# A minibinder against a potassium transporter

The target, from a potassium transporter of Thermodesulfobacteriota: MLVVDRDPAGLAAARDLGVETRRAEAVAFLRDHLGDHPPDWIVPAVPFHLAAAWCLEELGPGLVRHPIPPAVERAVPNPFRAAEDELYASHATWRCPPDCPEPADRCTVTGKPRPGDLFRLLAELDVPPFRPFVLRSHQLAPGVGGYRPETLLALRDALAAHTGPALLATACRCHGVVTGVLRTG

The 69-residue starting binder: MERTEEERRREIEELREEEERYLARVIEELLEIKEEKKKKNSHIFLFLYSKIDEEKMEIYQKNRNPFFR

This is the structural model for those sequences.
């Protein structure tokens, strides 16, 4: 495992546990290290939408941030609009436990089935002219989500083949983040 | 009811401490996976962001799941 943080204070705890560290900005590091020796998994424990920030750098200047229309906000469960171009969605109306195992058939808090998998709901959004592009986050351990480098690369390539507004999302079964973007062709 | 500046700073510090505990637990969980699977199929890039600024902490306070990113 390699722990990447731009702040040296955050790396000290990982080094105390004997973990390899690198001081770097997350997007720049990710852009430089998906080539010959990619990881098996990318775990974004950062306070921003890593997949979207990475796509913006990979496809810029031909990809820019774009406001998310209110119709999208009305179409997702329990929306929280963090910015004009950034929207969180969740099946939960509460703060989930940090160690939730994301069971396939039910919510650990309510004991009841989910309304559906959020990554599918987001991929099926129909708010023209916006096209959804969704990266599924997989539960690697209790409370720890991640995705594969090949899936992230495929997301970029699909977005590069699109022209116009898009909804760029990362989501698990319960929670998701959506960034509005415009692919200029 | 509007919170005072002192209450806001205290809430931000509590969220920062919670974030530090969460990130430490993430490292431990991923180390356990690697040991259980004998490490041959677990090359992981873990991206952290220590010392989250106050603006991002407030966004997390409004987010219903601050541990998903």
């Amino acid at each position: 495992m390699l722990v990447v943080d731009r702040d040296p204070a955050g790396l000290a705890a990982a080094r105390d546990l004997g973990v390899e560290t690198r001081r770097a900005e997350a997007v720049a590091f990710l852009r430089d290290h998906l080539g010959d020796h990619p990881p098996d998994w990318i775990v974004p424990a950062v306070p921003f939408h890593l997949a979207a920030a990475w796509c913006l750098e990979e496809l810029g200047p031909g990809l820019v941030r774009h406001p998310i229309p209110p119709a999208v906000e009305r179409a997702v469960p329990n929306p929280f609009r963090a910015a004009e171009d950034e929207l969180y969605a969740s099946h939960a109306t509460w703060r989930c436990p940090p160690d939730c195992p994301e069971p396939a058939d039910r919510c650990t808090v309510t004991g009841k089935p989910r309304p559906g998998d959020l990554f599918r709901l987001l991929a099926e959004l129909d708010v023209p002219p916006f096209r959804p592009f969704v990266l599924r986050s997989h539960q690697l351990a209790p409370g720890v989500g991640g995705y594969r480098p090949e899936t992230l690369l495929a997301l970029r390539d699909a977005l590069a083949a699109h022209t116009g507004p898009a909804l760029l999302a990362t989501a698990c079964r319960c929670h998701g983040v959506v960034t509005g973007v415009l692919r200029t062709g | 009811m509007e919170r005072t500046e002192e209450e806001r700073r205290r809430e931000i510090e509590e969220l920062r401490e919670e974030e530090e505990r969460y990130l430490a637990r993430v490292i431990e969980e991923l180390l356990e996976i690697k040991e259980e699977k004998k490490k041959k199929n677990s090359h992981i890039f873990l991206f952290l962001y220590s010392k989250i600024d106050e603006e991002k902490m407030e966004i997390y306070q409004k987010n219903r799941n601050p541990f998903f990113r």

Binder residues 43 to 48 form a strand that hydrogen-bonds to two target strands, one running through Leu2 and Val4, the other through Trp41 and Val43. The binder's long first helix lies against target Met1, Ala141 and Val144, while its short second helix and tail reach target Phe80, Arg95 and His175.

Structures and binding effects here are model predictions, so experiments might show otherwise. Each mutant is made from, and compared with, the working design, meaning the best one so far.

## The strand and the long helix

His43Lys+Leu48Ile is annotated as affinity-enhancing in the prediction. At the strand's start, binder Lys43 keeps the histidine's contacts and adds a hydrogen bond to the backbone of target His37. At its other end, Ile48, a branched residue well suited to strands, adds target Gly10 to its neighbours Val3 and Asp5. Either swap could be responsible, and both enter the working design.

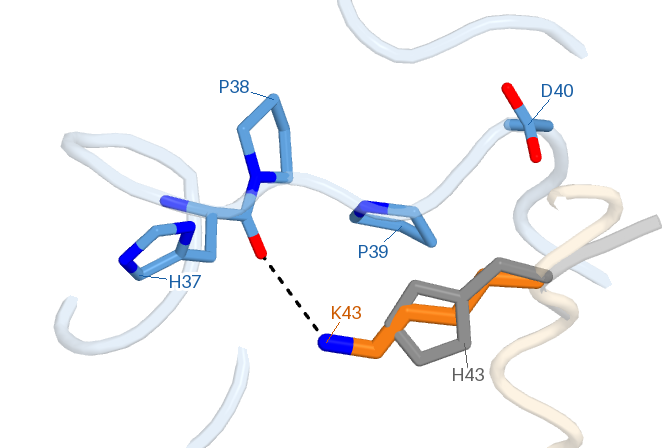
His43Lys beside target His37, Pro39 and Asp40, with the old side chain gray, the new one orange and target residues blue. Throughout, dashed lines are the polar contacts of just the one model drawn; the text follows the consensus of the predictions, so the two can differ.

Val26Phe on the target: a large predicted impairment. In the long helix, valine touches target Val144, and the ring reaches Val43 and Ala45 as well. However, binder Glu18 loses its salt bridge to target Arg95, and binder Arg25 its hydrogen bonds to target Pro98 and Pro142. The extra bulk probably displaces the helix.

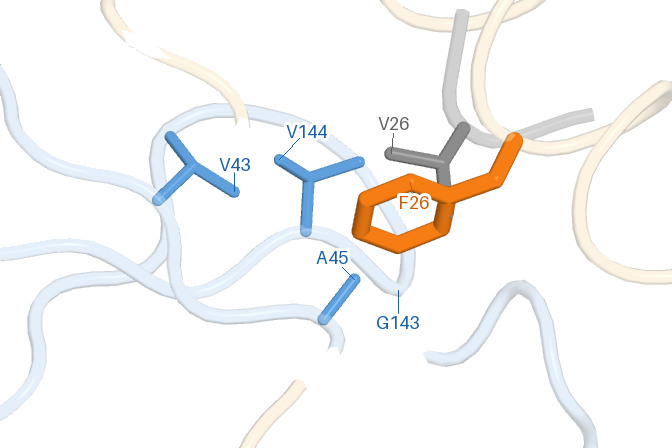
Val26Phe with target Val43, Ala45 and Val144.

Should the binder carry Leu46Lys, its affinity is expected to fall sharply. This mid-strand leucine nestles among target Met1, Val3 and Val43, whereas the mutant cannot be placed reliably. Burying a charge among these oily side chains is the likely cost.

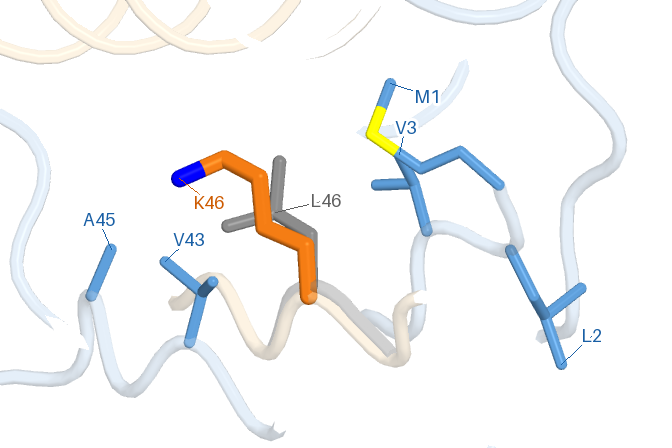
Leu46Lys with target Met1, Val3 and Val43.

For predicted binding, Ile33Met is beneficial. Isoleucine rests against target Leu140 and Ala141 from the long helix, yet methionine only grazes them. Elsewhere, binder Glu29 meets target Pro142, and binder Asn65 trades a hydrogen bond with target His175 for one with the Cys96 backbone. The local contacts do not explain the gain, though flexible methionine may let the helix settle. Met33 joins the working design.

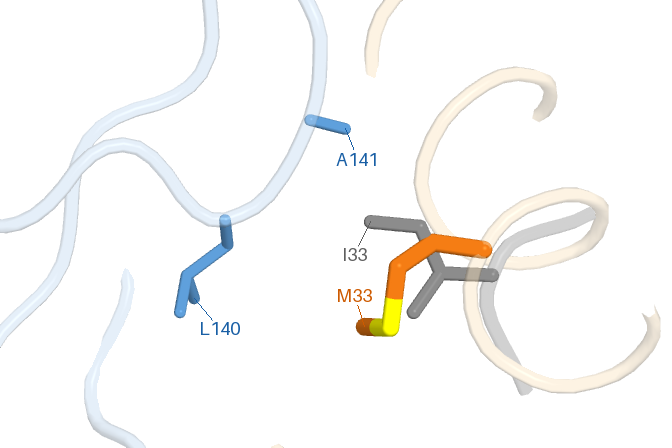
Ile33Met with target Leu140 and Ala141.

If Leu46Tyr+Lys51Arg is engineered into this binder, the target should find it a looser partner, by prediction. The binder shifts, and its Tyr46 takes over the contacts that Phe45 made with target Leu2, Phe29, His33 and Pro39. In the loop after the strand, Arg51 keeps target Asp7 and adds Asp5, Ala9 and Gly10. The strand seems to slip out of register, perhaps because tyrosine overfills the leucine's space, though Arg51 may contribute.

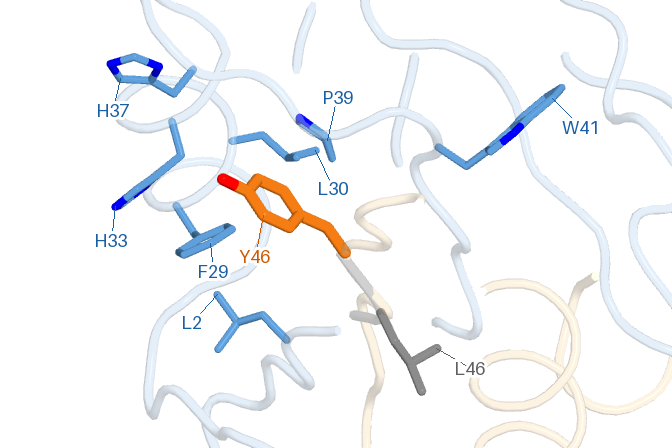
Leu46Tyr with target Leu2, Phe29, His33 and Pro39.

The predicted annotation for Ile48Phe is affinity-neutral. The ring leaves target Val3, Asp5 and Gly10 for Ala45, while the backbone stays bonded to target Val4. This end of the strand apparently accepts several hydrophobic shapes. The working design keeps Ile48.

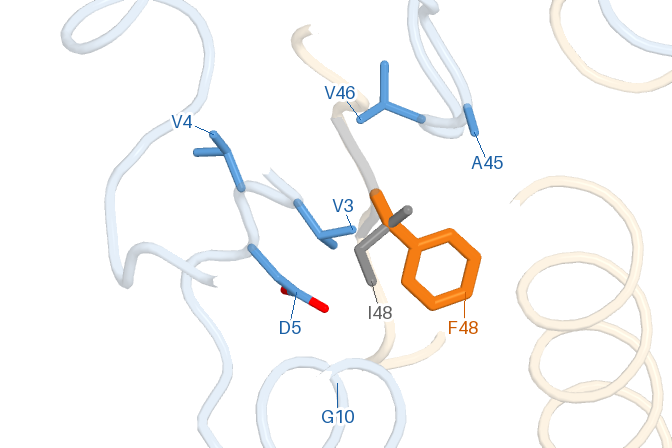
Ile48Phe with target Val3, Val4, Asp5 and Ala45.

## The tail and the two helices

Arg64Gly+Asn65Asp on the target: a probable impairment, as modelled. Binder Arg64 and Asn65 tie the tail to the backbone of target Thr93, Trp94 and Cys96. Glycine merely brushes target Arg95, aspartate finds no lasting partner, and binder Phe68 loses target Ala171 and Cys172. The tail probably loosens, though the two swaps' effects cannot be separated.

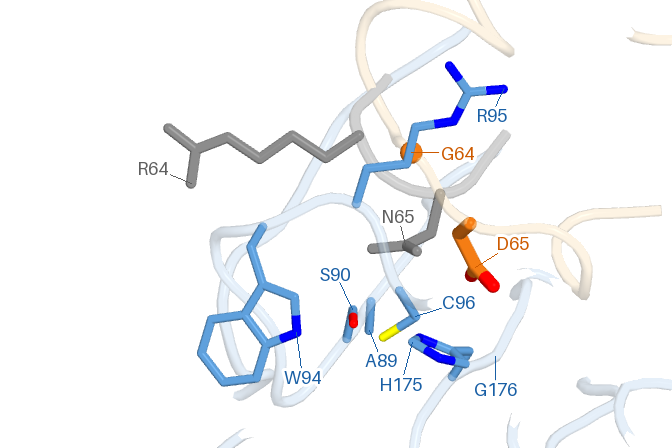
Arg64Gly+Asn65Asp with target Trp94, Arg95, Cys96 and His175.

Should the binder carry Leu30Asp+Ile59Leu, its computed affinity drops steeply. Leu30, in the long helix, sits against target Met1, Val43 and Val144, and Ile59, in the short helix, against target Phe80. The mutant has no dependable placement. A carboxylate in a hydrophobic patch is a likelier cause than the conservative leucine, but neither is tested alone.

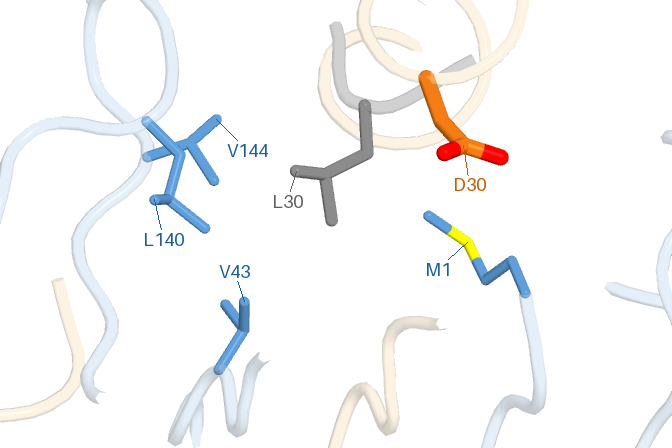
Leu30Asp with target Met1, Val43 and Val144.

For predicted binding, Leu23Lys+Asn65Gln is inconsequential. Binder Leu23 only skims target Ala45, so lysine loses little by drifting free. Gln65 stays against target His175 but gives up the hydrogen bonds to Trp94 and Cys96. New backbone bonding between binder Arg64 and target Cys96 may compensate. Neither swap is kept.

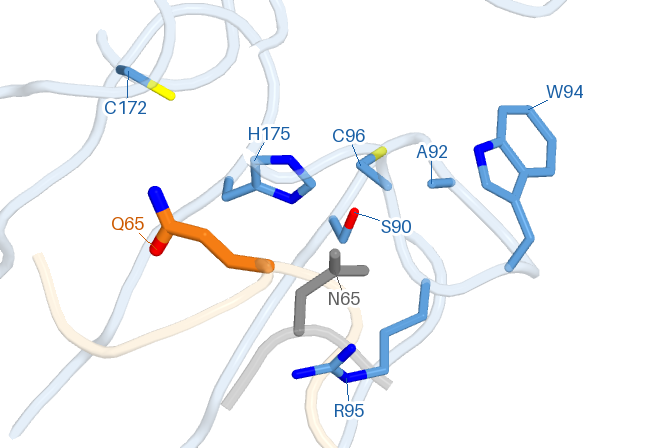
Asn65Gln with target Trp94, Cys96 and His175.

## The middle of the strand

If Leu46Arg is engineered into this binder, the target is predicted to find it a far looser partner. Leucine's contacts with target Met1, Val3 and Val43 give way to a complex too uncertain to interpret. Arginine's charged tip presumably suits this patch no better than lysine's.

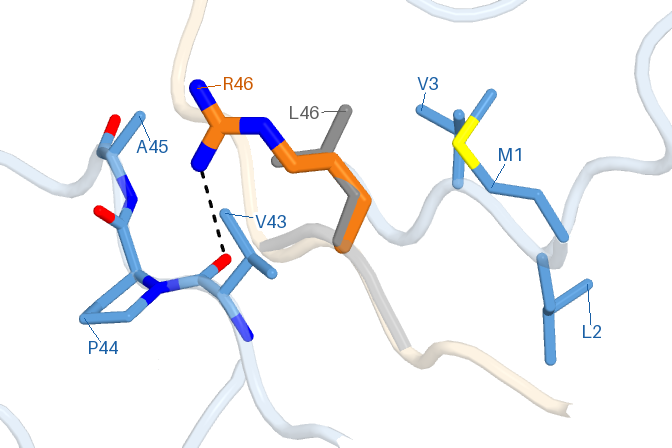
Leu46Arg with target Met1, Val3 and Val43.

Leu46Lys, now in a design with Met33, is annotated as strongly affinity-reducing in the prediction. Again no reliable complex emerges. The helix swap apparently cannot offset losing leucine's fit against target Met1, Val3 and Val43.

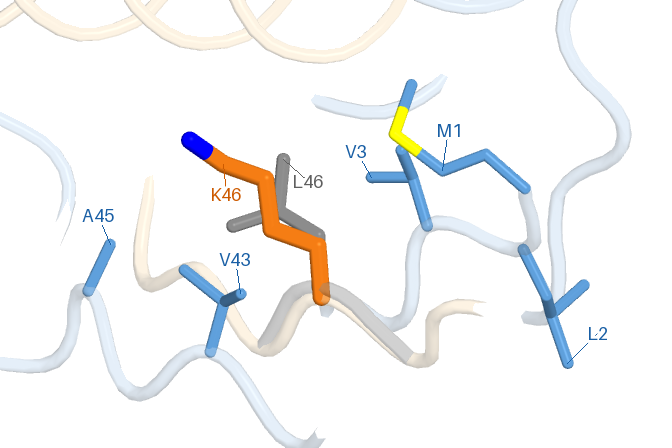
Leu46Lys with target Met1, Leu2, Val3 and Val43.

Arg25Pro+Phe45Thr on the target: a severe predicted impairment. Binder Thr45 keeps the strand's backbone bonds and target Pro39, but cannot reach Leu2, Phe29 or His33 as the ring did. Binder Pro25 loses arginine's hydrogen bond to target Pro98 and may also kink the helix. Either an emptied pocket or a distorted helix could account for the loss.

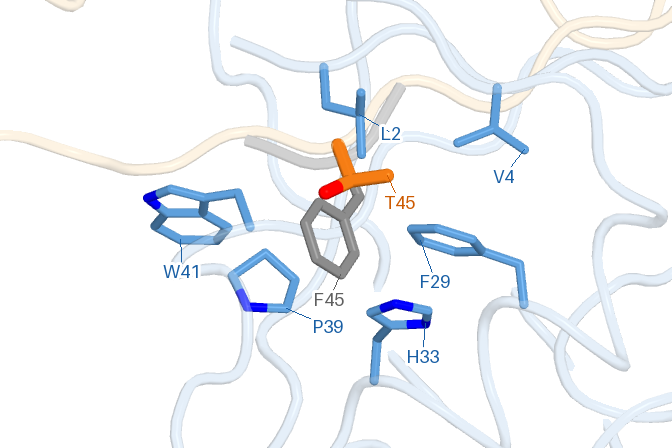
Phe45Thr with target Leu2, Phe29, His33 and Pro39.

Should the binder carry Phe45Lys+Pro66His, its affinity is predicted to plunge. Binder Phe45 fills the pocket just described, and Pro66, in the tail, leans on target Arg95. The mutant's position is too uncertain to assign contacts. Putting a charge in the ring's place is the more plausible cause, though histidine may add to it.

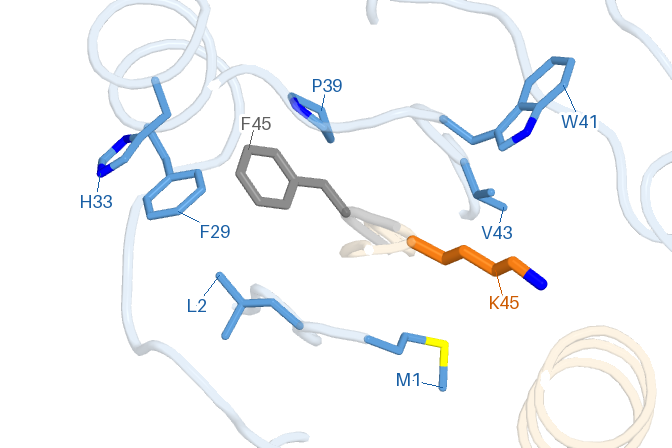
Phe45Lys, laid onto the earlier design's pose, with target Leu2, Phe29, His33 and Pro39.

## The strand and the loops beside it

For predicted binding, Tyr49Gln is beneficial. Just past the strand, tyrosine hydrogen-bonds to target Arg6 and touches Val46, Pro47 and Phe48, while glutamine retains only Pro47. The contacts do not explain this gain, a reminder that touching more of the target need not help. Gln49 enters the working design.

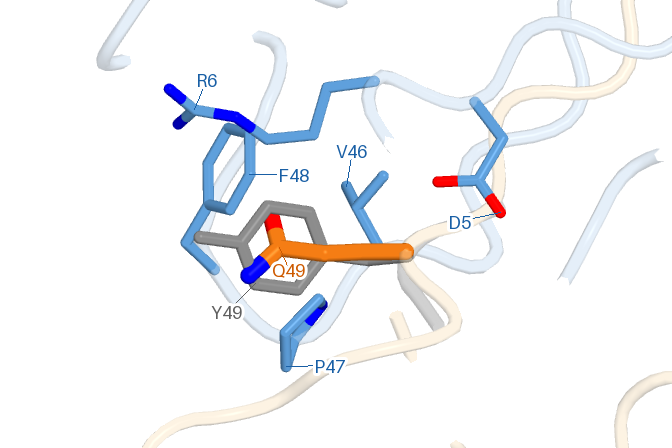
Tyr49Gln with target Arg6, Val46, Pro47 and Phe48.

If Ile44Ala+Phe45Pro is engineered into this binder, the modelled target finds it a looser partner. The binder shifts: its Ala44 bonds to the backbone of target Asp40, and Pro45 takes Ile44's former place by target Met1 and Leu2. Phe45's pocket contacts and bonds to target Trp41 and Val43 are gone from that position. Proline has no backbone NH to donate, which may disturb the pairing, though the smaller alanine could also matter.

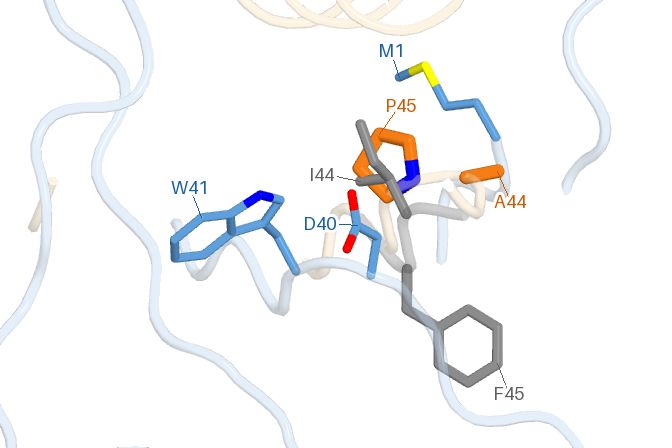
Ile44Ala+Phe45Pro, with the old binder laid onto the new pose, beside target Met1, Asp40 and Trp41.

The predicted annotation for Arg69Phe is affinity-reducing. The binder's terminal arginine hydrogen-bonds to the backbone of target Ala45 and lies along Val46 and Pro47. Phenylalanine keeps only Pro47, and binder Phe47 loses its backbone bond to target Val46. This spot seems to favor a long hydrogen-bond donor.

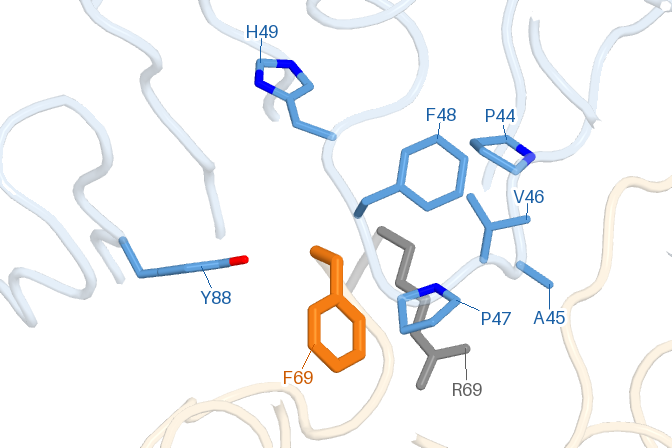
Arg69Phe with target Ala45, Val46 and Pro47.

Phe47Ile+Phe67Leu on the target: a probable impairment in the prediction. On the strand, Ile47 still meets target Val4, Ala26, Phe29 and Leu50, but loses Leu30, Ile42 and the backbone bond to Val46. In the tail, Leu67 trades a faint touch on target Arg95 for contact with Tyr88. An underfilled pocket at binder position 47 is the likelier explanation, although the swaps are not separated.

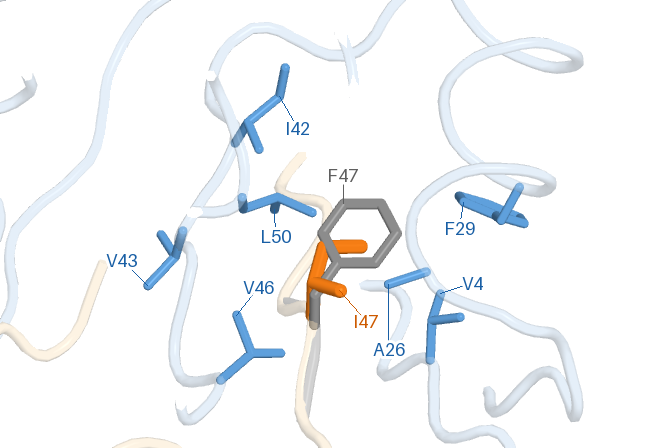
Phe47Ile with target Val4, Ala26, Phe29, Ile42 and Leu50.

## The whole interface

The best design carries Ile33Met+His43Lys+Leu48Ile+Tyr49Gln. It is predicted to bind far better than the start, and its modelled interface is confident.

Its sequence: MERTEEERRREIEELREEEERYLARVIEELLEMKEEKKKKNSKIFLFIQSKIDEEKMEIYQKNRNPFFR

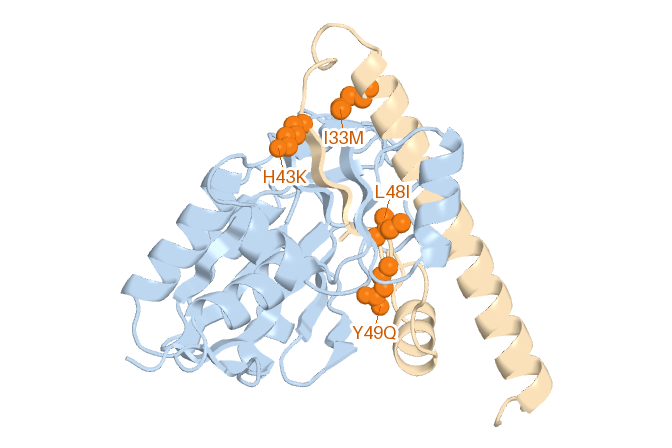
The final complex, with the target pale blue, the binder pale orange and side chains that differ from the start as orange spheres.

The predictions favor a binder strand held in register between the target's two strands, with a hydrophobic centre. Binder Leu46 suits the patch of target Met1, Val3 and Val43, where positive charges are strongly disfavored. Binder Phe45 and Phe47 fill pockets around target Phe29 and appear to need their rings, although each is only replaced alongside another swap. Near the strand's ends, the favored design has Lys43, Ile48 and Gln49, with phenylalanine tolerated at 48.

On the binder's long helix, the predictions favor a small hydrophobic residue at 26, methionine at 33 and, less certainly, leucine at 30. In its tail, they favor Arg69 and probably Arg64 for hydrogen bonding to the target's backbone, with a neutral amide at 65. Avoid charge in the hydrophobic patches and extra bulk at 26, and be wary of tyrosine at 46 or proline within the helix or strand.